# Designing a minibinder for the RutC family protein YoaB

The target is the RutC family protein YoaB from Bacillariophycidae.

Target sequence: MPITRLGTDANPNMASAVVHNGILTTMGVIDVTKDANLEQQAQNILDKIDALLKEGGTDKSKLLTANIWLKDIGRDFAPFNTVWQKWILPDNKPIRACVEANLAFPQLLVEIQVTAAVE

Starting binder: QYYADSMSDEELEELAEEIAEEFPGADEEEIEDYAYAASFYLKAGDPDAFEQAVERIKKALAKGKPLWGVLQ

A model of the two together, with the target as the first chain:
């Protein structure tokens, strides 16, 4: 099966998403909006994920997996989950791992990567 | 030199304005957000990485593409 790549021009080191064998996988998505708090970064990231899923021919009703990296899980797990729960579809929840990690830039509070089925 | 160079908020605003003038229709506030994030490379003592990030921003703008992913 051919591999479709989205967003190949933004960075010489990566694509924004790939589709292979009926599965779309996004890059790790971040939000660099200046002075954005955790909830704002999370919402902006989820909006970008919605757009990437749509560009790849799918949507969040077909999510399979989610990986979430939080800079400070003790502080931010609860507010992140509030944003997350509003965004997911209750009957189509992905599996999820949510962990703590240092992120690439100091202002980043959250990074999210998802996979979804493409039909 | 550990933190040899940095840019103030005003210098980053000026850079974003210059870039936005080069590309009609570009969102200057968005460019500033990306330049601000990239300025961490200057604080870390890696001005070449900062320059590469600025060039990726310009290339994306020239193609009318979103800036998503240029820093990653």
């Amino acid at each position: 099966m051919p591999i479709t790549r989205l967003g190949t021009d933004a960075n010489p080191n990566m694509a924004s998403a790939v589709v292979h064998n009926g599965i779309l996988t996004t890059m790790g998505v971040i939000d660099v909006t200046k002075d954005a708090n955790l909830e704002q970064q999370a919402q902006n990231i989820l909006d970008k994920i919605d757009a990437l899923l749509k560009e790849g021919g799918t949507d969040k009703s077909k999510l399979l997996t989610a990986n979430i990296w939080l800079k400070d899980i003790g502080r931010d797990f609860a507010p992140f989950n509030t944003v997350w729960q509003k965004w997911i579809l209750p009957d189509n929840k992905p599996i999820r791992a949510c962990v703590e990690a240092n992120l690439a830039f100091p202002q980043l509070l959250v990074e999210i990567q998802v996979t979804a089925a493409v039909e | 030199q550990y933190y040899a160079d940095s840019m103030s908020d005003e210098e980053l605003e000026e850079l974003a304005e210059e870039i936005a003038e080069e590309f009609p229709g570009a969102d200057e506030e968005e460019i500033e957000d990306y330049a601000y994030a990239a300025s961490f490379y200057l604080k870390a003592g890696d001005p070449d990485a900062f320059e590469q990030a600025v060039e990726r921003i310009k290339k994306a703008l020239a193609k009318g593409k979103p800036l998503w992913g240029v820093l990653q």

All structures and outcomes below are computed predictions, and none has been checked in the laboratory.

## Helix 3 and the target's Asp9 loop

Trial 1 makes the binder mutations Ala35→Leu and Ala60→Pro, which together are predicted to improve binding. Position 35, in helix 2, has no stable target contact before or after. In helix 3, the new proline rests against target Ala10. Binder Lys59 gains a salt bridge to target Asp9, and binder Val70 a backbone hydrogen bond to target Asn11, while binder Asp33 and Tyr34 ease off target Val32. Proline may shift how the helix sits, though neither mutation is tested alone. This variant becomes the template, the best design so far, on which new mutations are made.

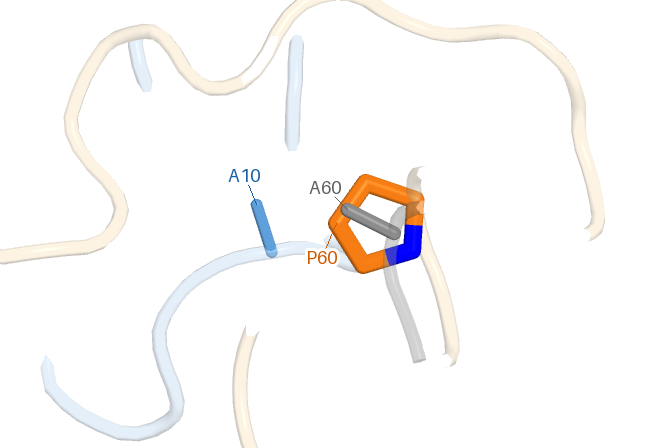
Ala60→Pro beside target Ala10, with the old side chain in gray, the new one in orange and the target in blue. These views use one predicted model apiece and draw its polar contacts as dashes; only those that persist from model to model count as bonds in the text.

## Helix 2, helix 3 and the C-terminal loop

Trial 2, Tyr36→Ile with Gln72→Asp, is predicted to be harmful. Isoleucine keeps the helix 2 contact with target Lys34. Gln72, the binder's last residue, lies against target Met14 and Ile30 and hydrogen-bonds to the backbone of Gly28, whereas aspartate only grazes the target. It is probably too short, and lacks glutamine's hydrogen bond donor.

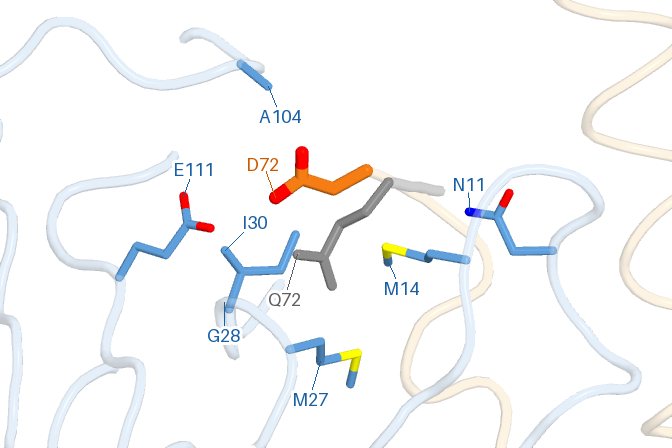
Gln72→Asp among target residues including Met14, Gly28 and Ile30.

Trial 3 combines Asp27→Ser, Phe40→Ser, Trp68→Tyr and Gln72→Val, and is predicted to be severely damaging. No reliable bound arrangement emerges. In the template, Asp27 has no lasting contact, but Phe40 meets target Phe105 and Pro106, and Trp68 lies on the target helix at Lys48 and Ala51. Shrinking both aromatics and Gln72 may weaken several anchors at once.

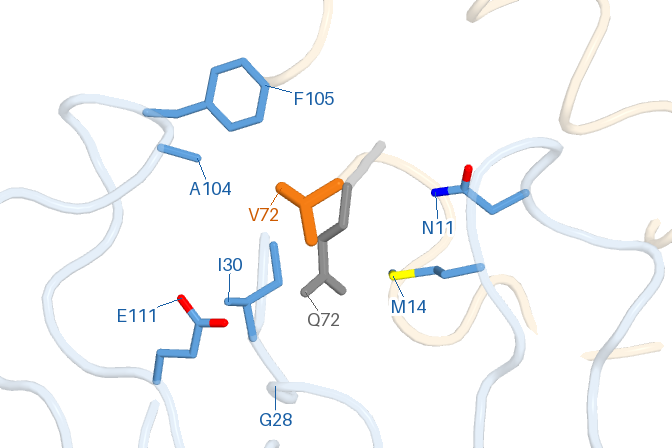
Gln72→Val near target Met14, Gly28, Ile30 and Phe105.

In trial 4, Asp33→Leu and Ala37→Thr are predicted to impair binding greatly. The binder cannot be placed with confidence. Leucine's side chain cannot reproduce Asp33's hydrogen bond to the backbone of target Lys34, and branched threonine may crowd the spot where Ala37 meets target Val32.

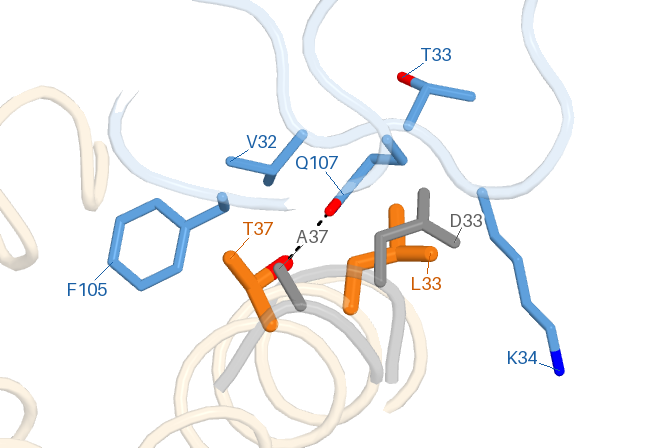
Asp33→Leu and Ala37→Thr beside target Val32, Thr33 and Lys34.

Trial 5 pairs Phe40→Val with Arg56→Trp and is predicted to be very harmful. Valine still touches target Phe105 and Pro106, and tryptophan extends arginine's contact with target Pro12 to Ala10 and Asn11. Binder Tyr34 returns to target Val32, but the salt bridge and hydrogen bond gained in trial 1 disappear. Broader contact apparently does not make up for those losses or for the missing ring at 40.

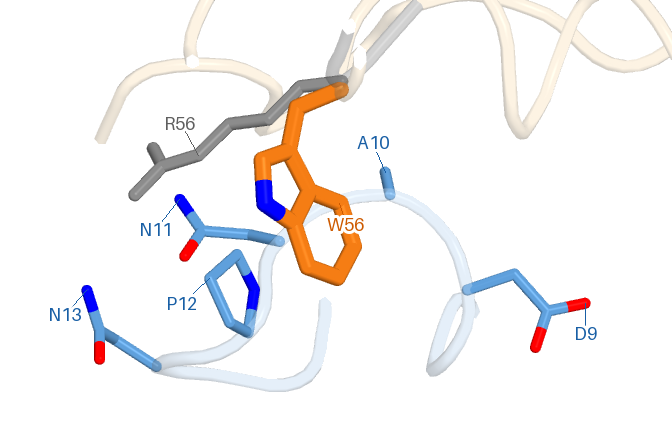
Arg56→Trp along the target loop from Asp9 to Asn13.

Asp33→Leu and Phe40→Ser, in trial 6, are predicted to be highly damaging. The complex is too uncertain to read contacts from, but helix 2 gives up both a hydrogen-bonding group and the ring that covers target Phe105 and Pro106. Either loss could be responsible.

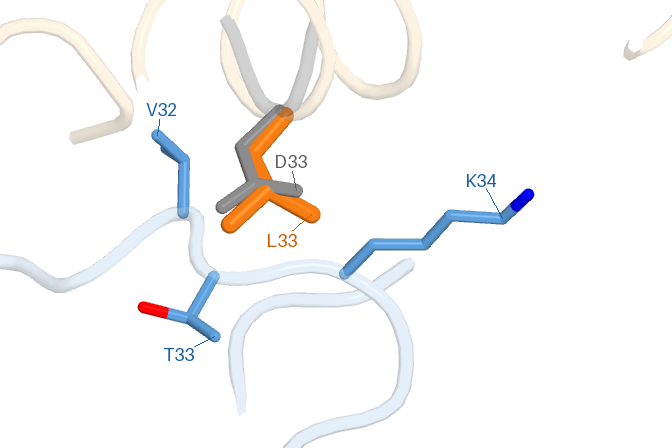
Asp33→Leu, laid onto the template's pose, with target Val32, Thr33 and Lys34.

Trial 7 introduces Phe40→Gln and Gln72→Leu, which are predicted to impair binding sharply. No dependable pose results. The chemistry looks mismatched at both sites: a polar amide would face the target's nonpolar Phe105 and Pro106, while leucine offers no hydrogen bond to its Gly28.

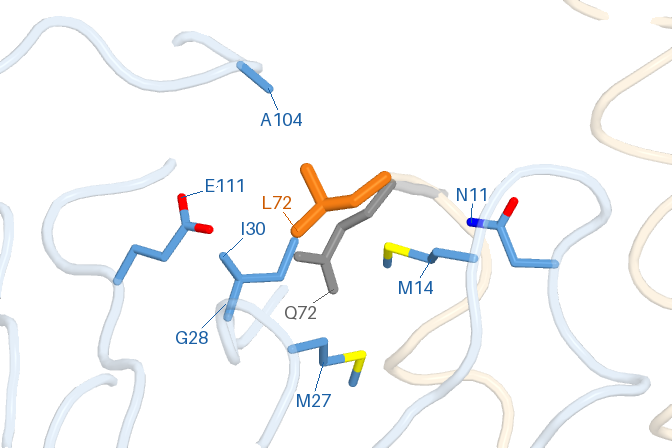
Gln72→Leu with target Met14, Met27, Gly28 and Ile30.

Trial 8, Asp33→Leu with Lys59→Glu, is predicted to be strongly harmful. The binder's position becomes uncertain. Besides the loss of Asp33's polar group, the charge reversal at 59 would turn attraction to target Asp9 into likely repulsion.

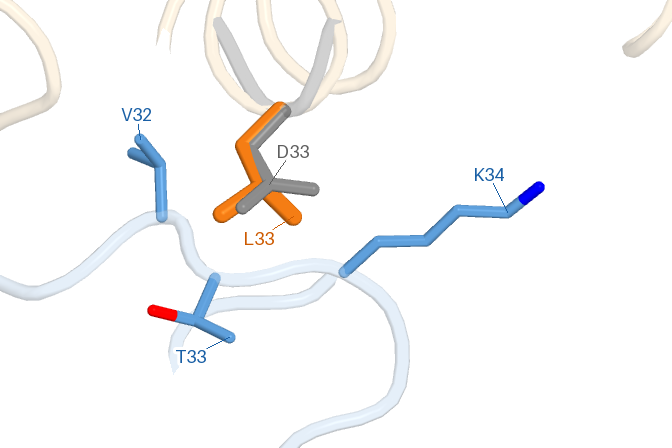
Asp33→Leu superimposed on the template's pose, next to target Val32, Thr33 and Lys34.

In trial 9, Phe40→Tyr, Arg56→Lys, Trp68→Tyr and Gln72→Phe are predicted to be severely damaging. No convincing complex forms in the model. The first three mutations keep their aromatic or basic character, while the fourth puts a bulky ring where an amide bonds to the target backbone. That makes position 72 a plausible cause, though the others may contribute.

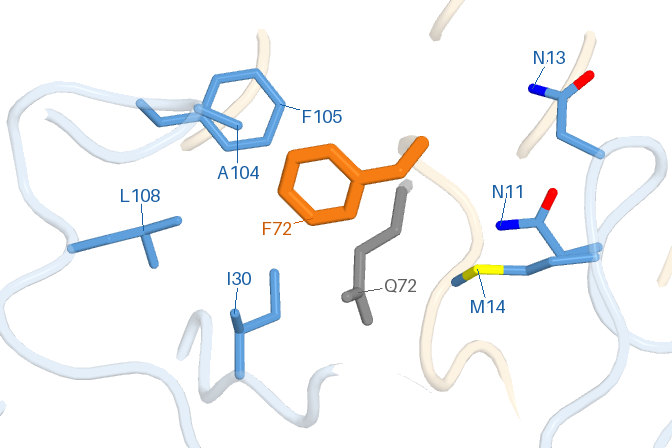
Gln72→Phe near target Asn11, Met14, Ile30 and Phe105.

Trial 10 makes Ala37→Val and Arg56→Asn, and is predicted to impair binding heavily. With no trustworthy pose, the old contacts are the only guide. Valine, branched like threonine, may be too bulky against target Val32, and asparagine may fall short of target Pro12.

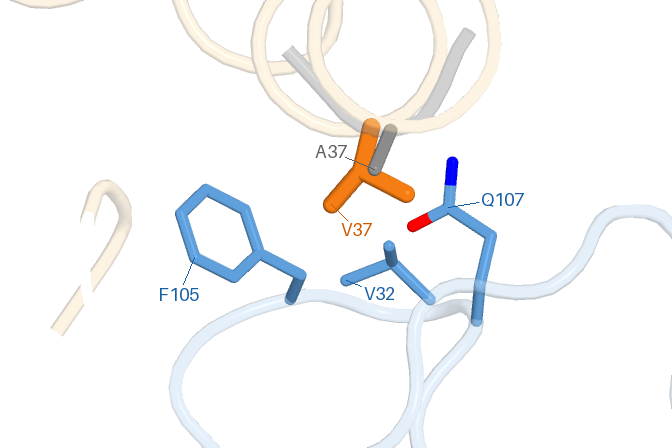
Ala37→Val with target Val32, Phe105 and Gln107.

Asp33→Glu, Tyr34→Leu, Lys59→Arg and Gln72→Tyr make up trial 11, which is predicted to be very damaging. The binding mode is again unresolved. The charges at 33 and 59 survive, but their geometry changes, and Tyr34 has little target contact to lose. Tyrosine at 72 may fit poorly in glutamine's place.

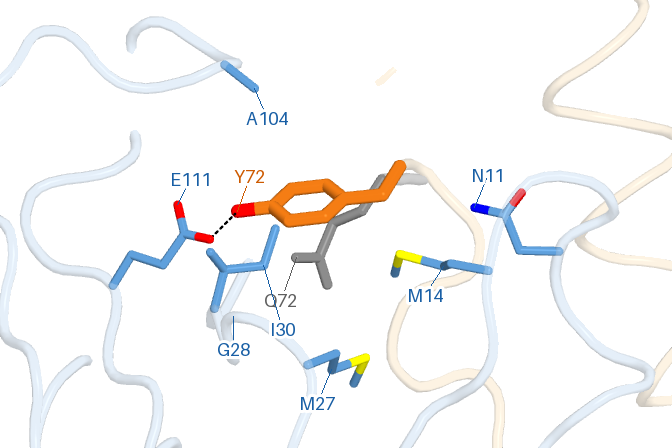
Gln72→Tyr beside target Met14, Gly28, Ile30 and Glu111.

Trial 12, Phe40→Thr with Tyr41→Ala, is predicted to impair binding. Alanine still contacts target Phe105, but threonine merely brushes target Pro106 and Gln107. Removing both rings probably leaves this nonpolar patch less well covered.

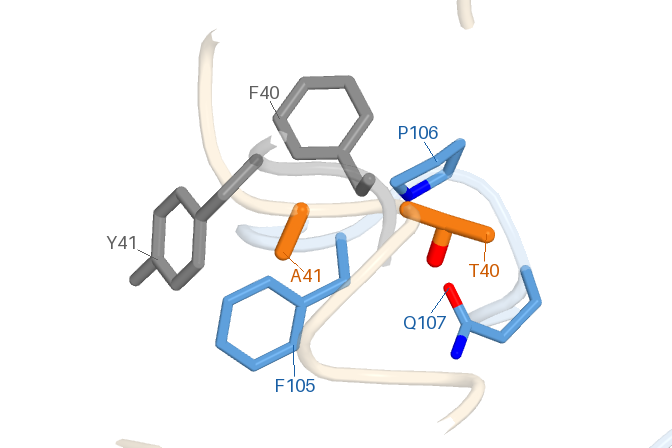
Phe40→Thr and Tyr41→Ala facing target Phe105, Pro106 and Gln107.

In trial 13, Pro60→Asn and Gln72→Ile are predicted to be highly harmful. Asparagine still touches target Ala10. Isoleucine settles against target Ile30, Ala104 and Phe105, giving up Met14 and the Gly28 hydrogen bond. Binder Lys65 replaces Lys59 as a partner of target Asp9, binder Tyr34 regains target Val32, and binder Val70 loses its bond to target Asn11. This partial reversal of trial 1 fits a positioning role for proline, although trial 5 shows similar shifts with proline present.

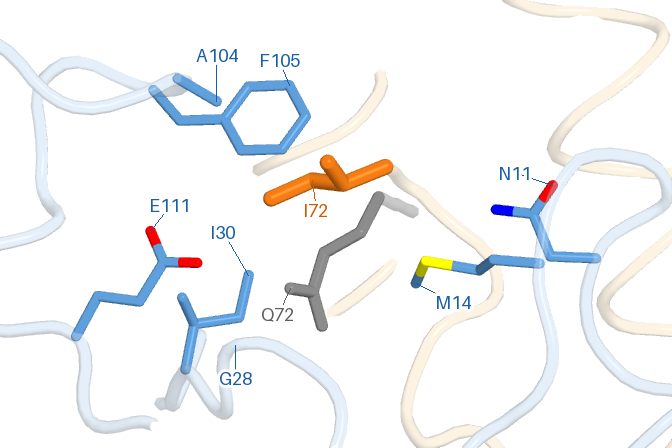
Gln72→Ile among target Gly28, Ile30, Ala104 and Phe105.

Trial 14 combines Tyr36→Pro with Gln72→Asn and is predicted to impair binding severely. The model finds no secure placement. Proline may distort helix 2 where it meets target Lys34, and asparagine's shorter reach may keep its amide from target Gly28. The template remains the design from trial 1.

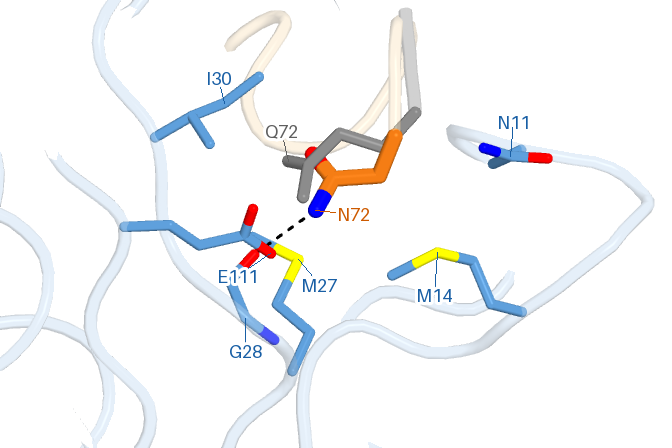
Gln72→Asn near target Met14, Gly28 and Ile30.

## Around target Ala10 and Phe105

Trial 15 makes Leu67→Phe and Val70→Ala in the C-terminal loop, and is predicted to be helpful. Phenylalanine lightly touches target Ala10, where leucine had no steady contact. Alanine keeps valine's contact with Ala10 and its backbone hydrogen bond to target Asn11, and binder Pro60 now also reaches target Asp9. The pair may let the binder sit more snugly against this loop. Both mutations enter the template.

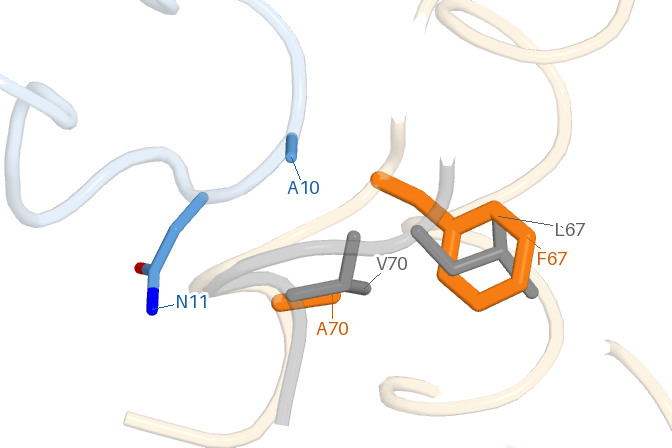
Val70→Ala and Leu67→Phe beside target Ala10 and Asn11.

In trial 16, Asp5→Glu, Glu11→Asp, Glu29→Lys and Tyr41→Phe are predicted to be advantageous. Only position 41 has a stable target contact, meeting Phe105 with either ring. Dropping the hydroxyl may suit that nonpolar neighbour, but the unchanged contacts do not explain the gain, and the other mutations could act through folding or charge. All four are carried forward.

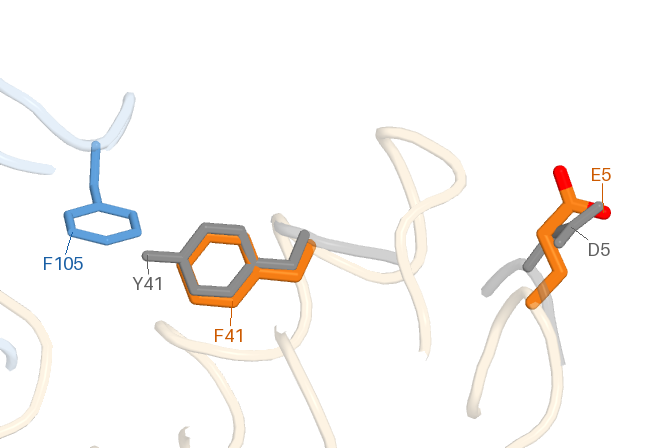
Tyr41→Phe and Asp5→Glu, shown with target Phe105.

Trial 17, Phe41→Tyr with Phe67→Trp, is predicted to be harmful. Position 41 still meets target Phe105 and position 67 still skims target Ala10, so the contacts offer no explanation. The result fits a preference for phenylalanine at 41, but the larger ring at 67 could equally be the cause. Neither mutation is kept.

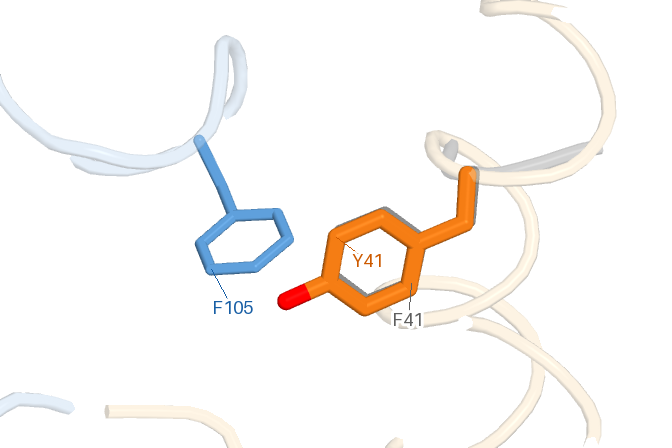
Phe41→Tyr next to target Phe105.

## The whole interface

The best design is the template from trial 16, predicted to be a large improvement on the start. It carries Asp5→Glu, Glu11→Asp, Glu29→Lys, Ala35→Leu, Tyr41→Phe, Ala60→Pro, Leu67→Phe and Val70→Ala.

Final binder: QYYAESMSDEDLEELAEEIAEEFPGADEKEIEDYLYAASFFLKAGDPDAFEQAVERIKKPLAKGKPFWGALQ

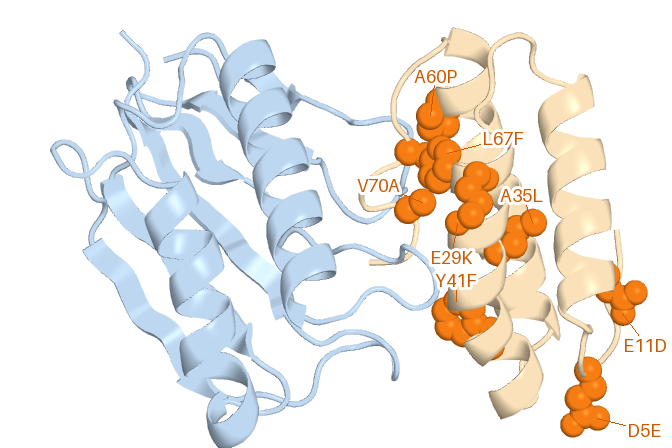
The final complex, with the target in pale blue, the binder in pale orange and side chains that differ from the start as orange spheres.

Because every trial changes several residues, the preferences at single positions are inferences. The predictions favor nonpolar cover for the target's Phe105 and Pro106 patch, supplied by binder Phe40, Phe41 and Leu71. Along target Val32 to Lys34, they favor a small alanine at 37 and aspartate at 33, with binder Tyr36 lying against the lysine and the binder's own Asp9 pairing with its charge.

At the target loop from Asp9 to Pro12, the favored binder offers lysines at 59 and 63 for salt bridges, proline at 60, a long arginine at 56, and small Gly69 and Ala70, with Phe67 at the edge. Binder Trp68 spreads over target Lys48, Ala51 and Leu52. At the terminus, Gln72 combines contact with target Met14 and Ile30 and a hydrogen bond to the Gly28 backbone.

The predictions argue against replacing binder Gln72, Phe40, Asp33 or Arg56, since every variant that does so fares worse. They also suggest avoiding branched side chains at 37, proline at 36 and a negative charge opposite target Asp9.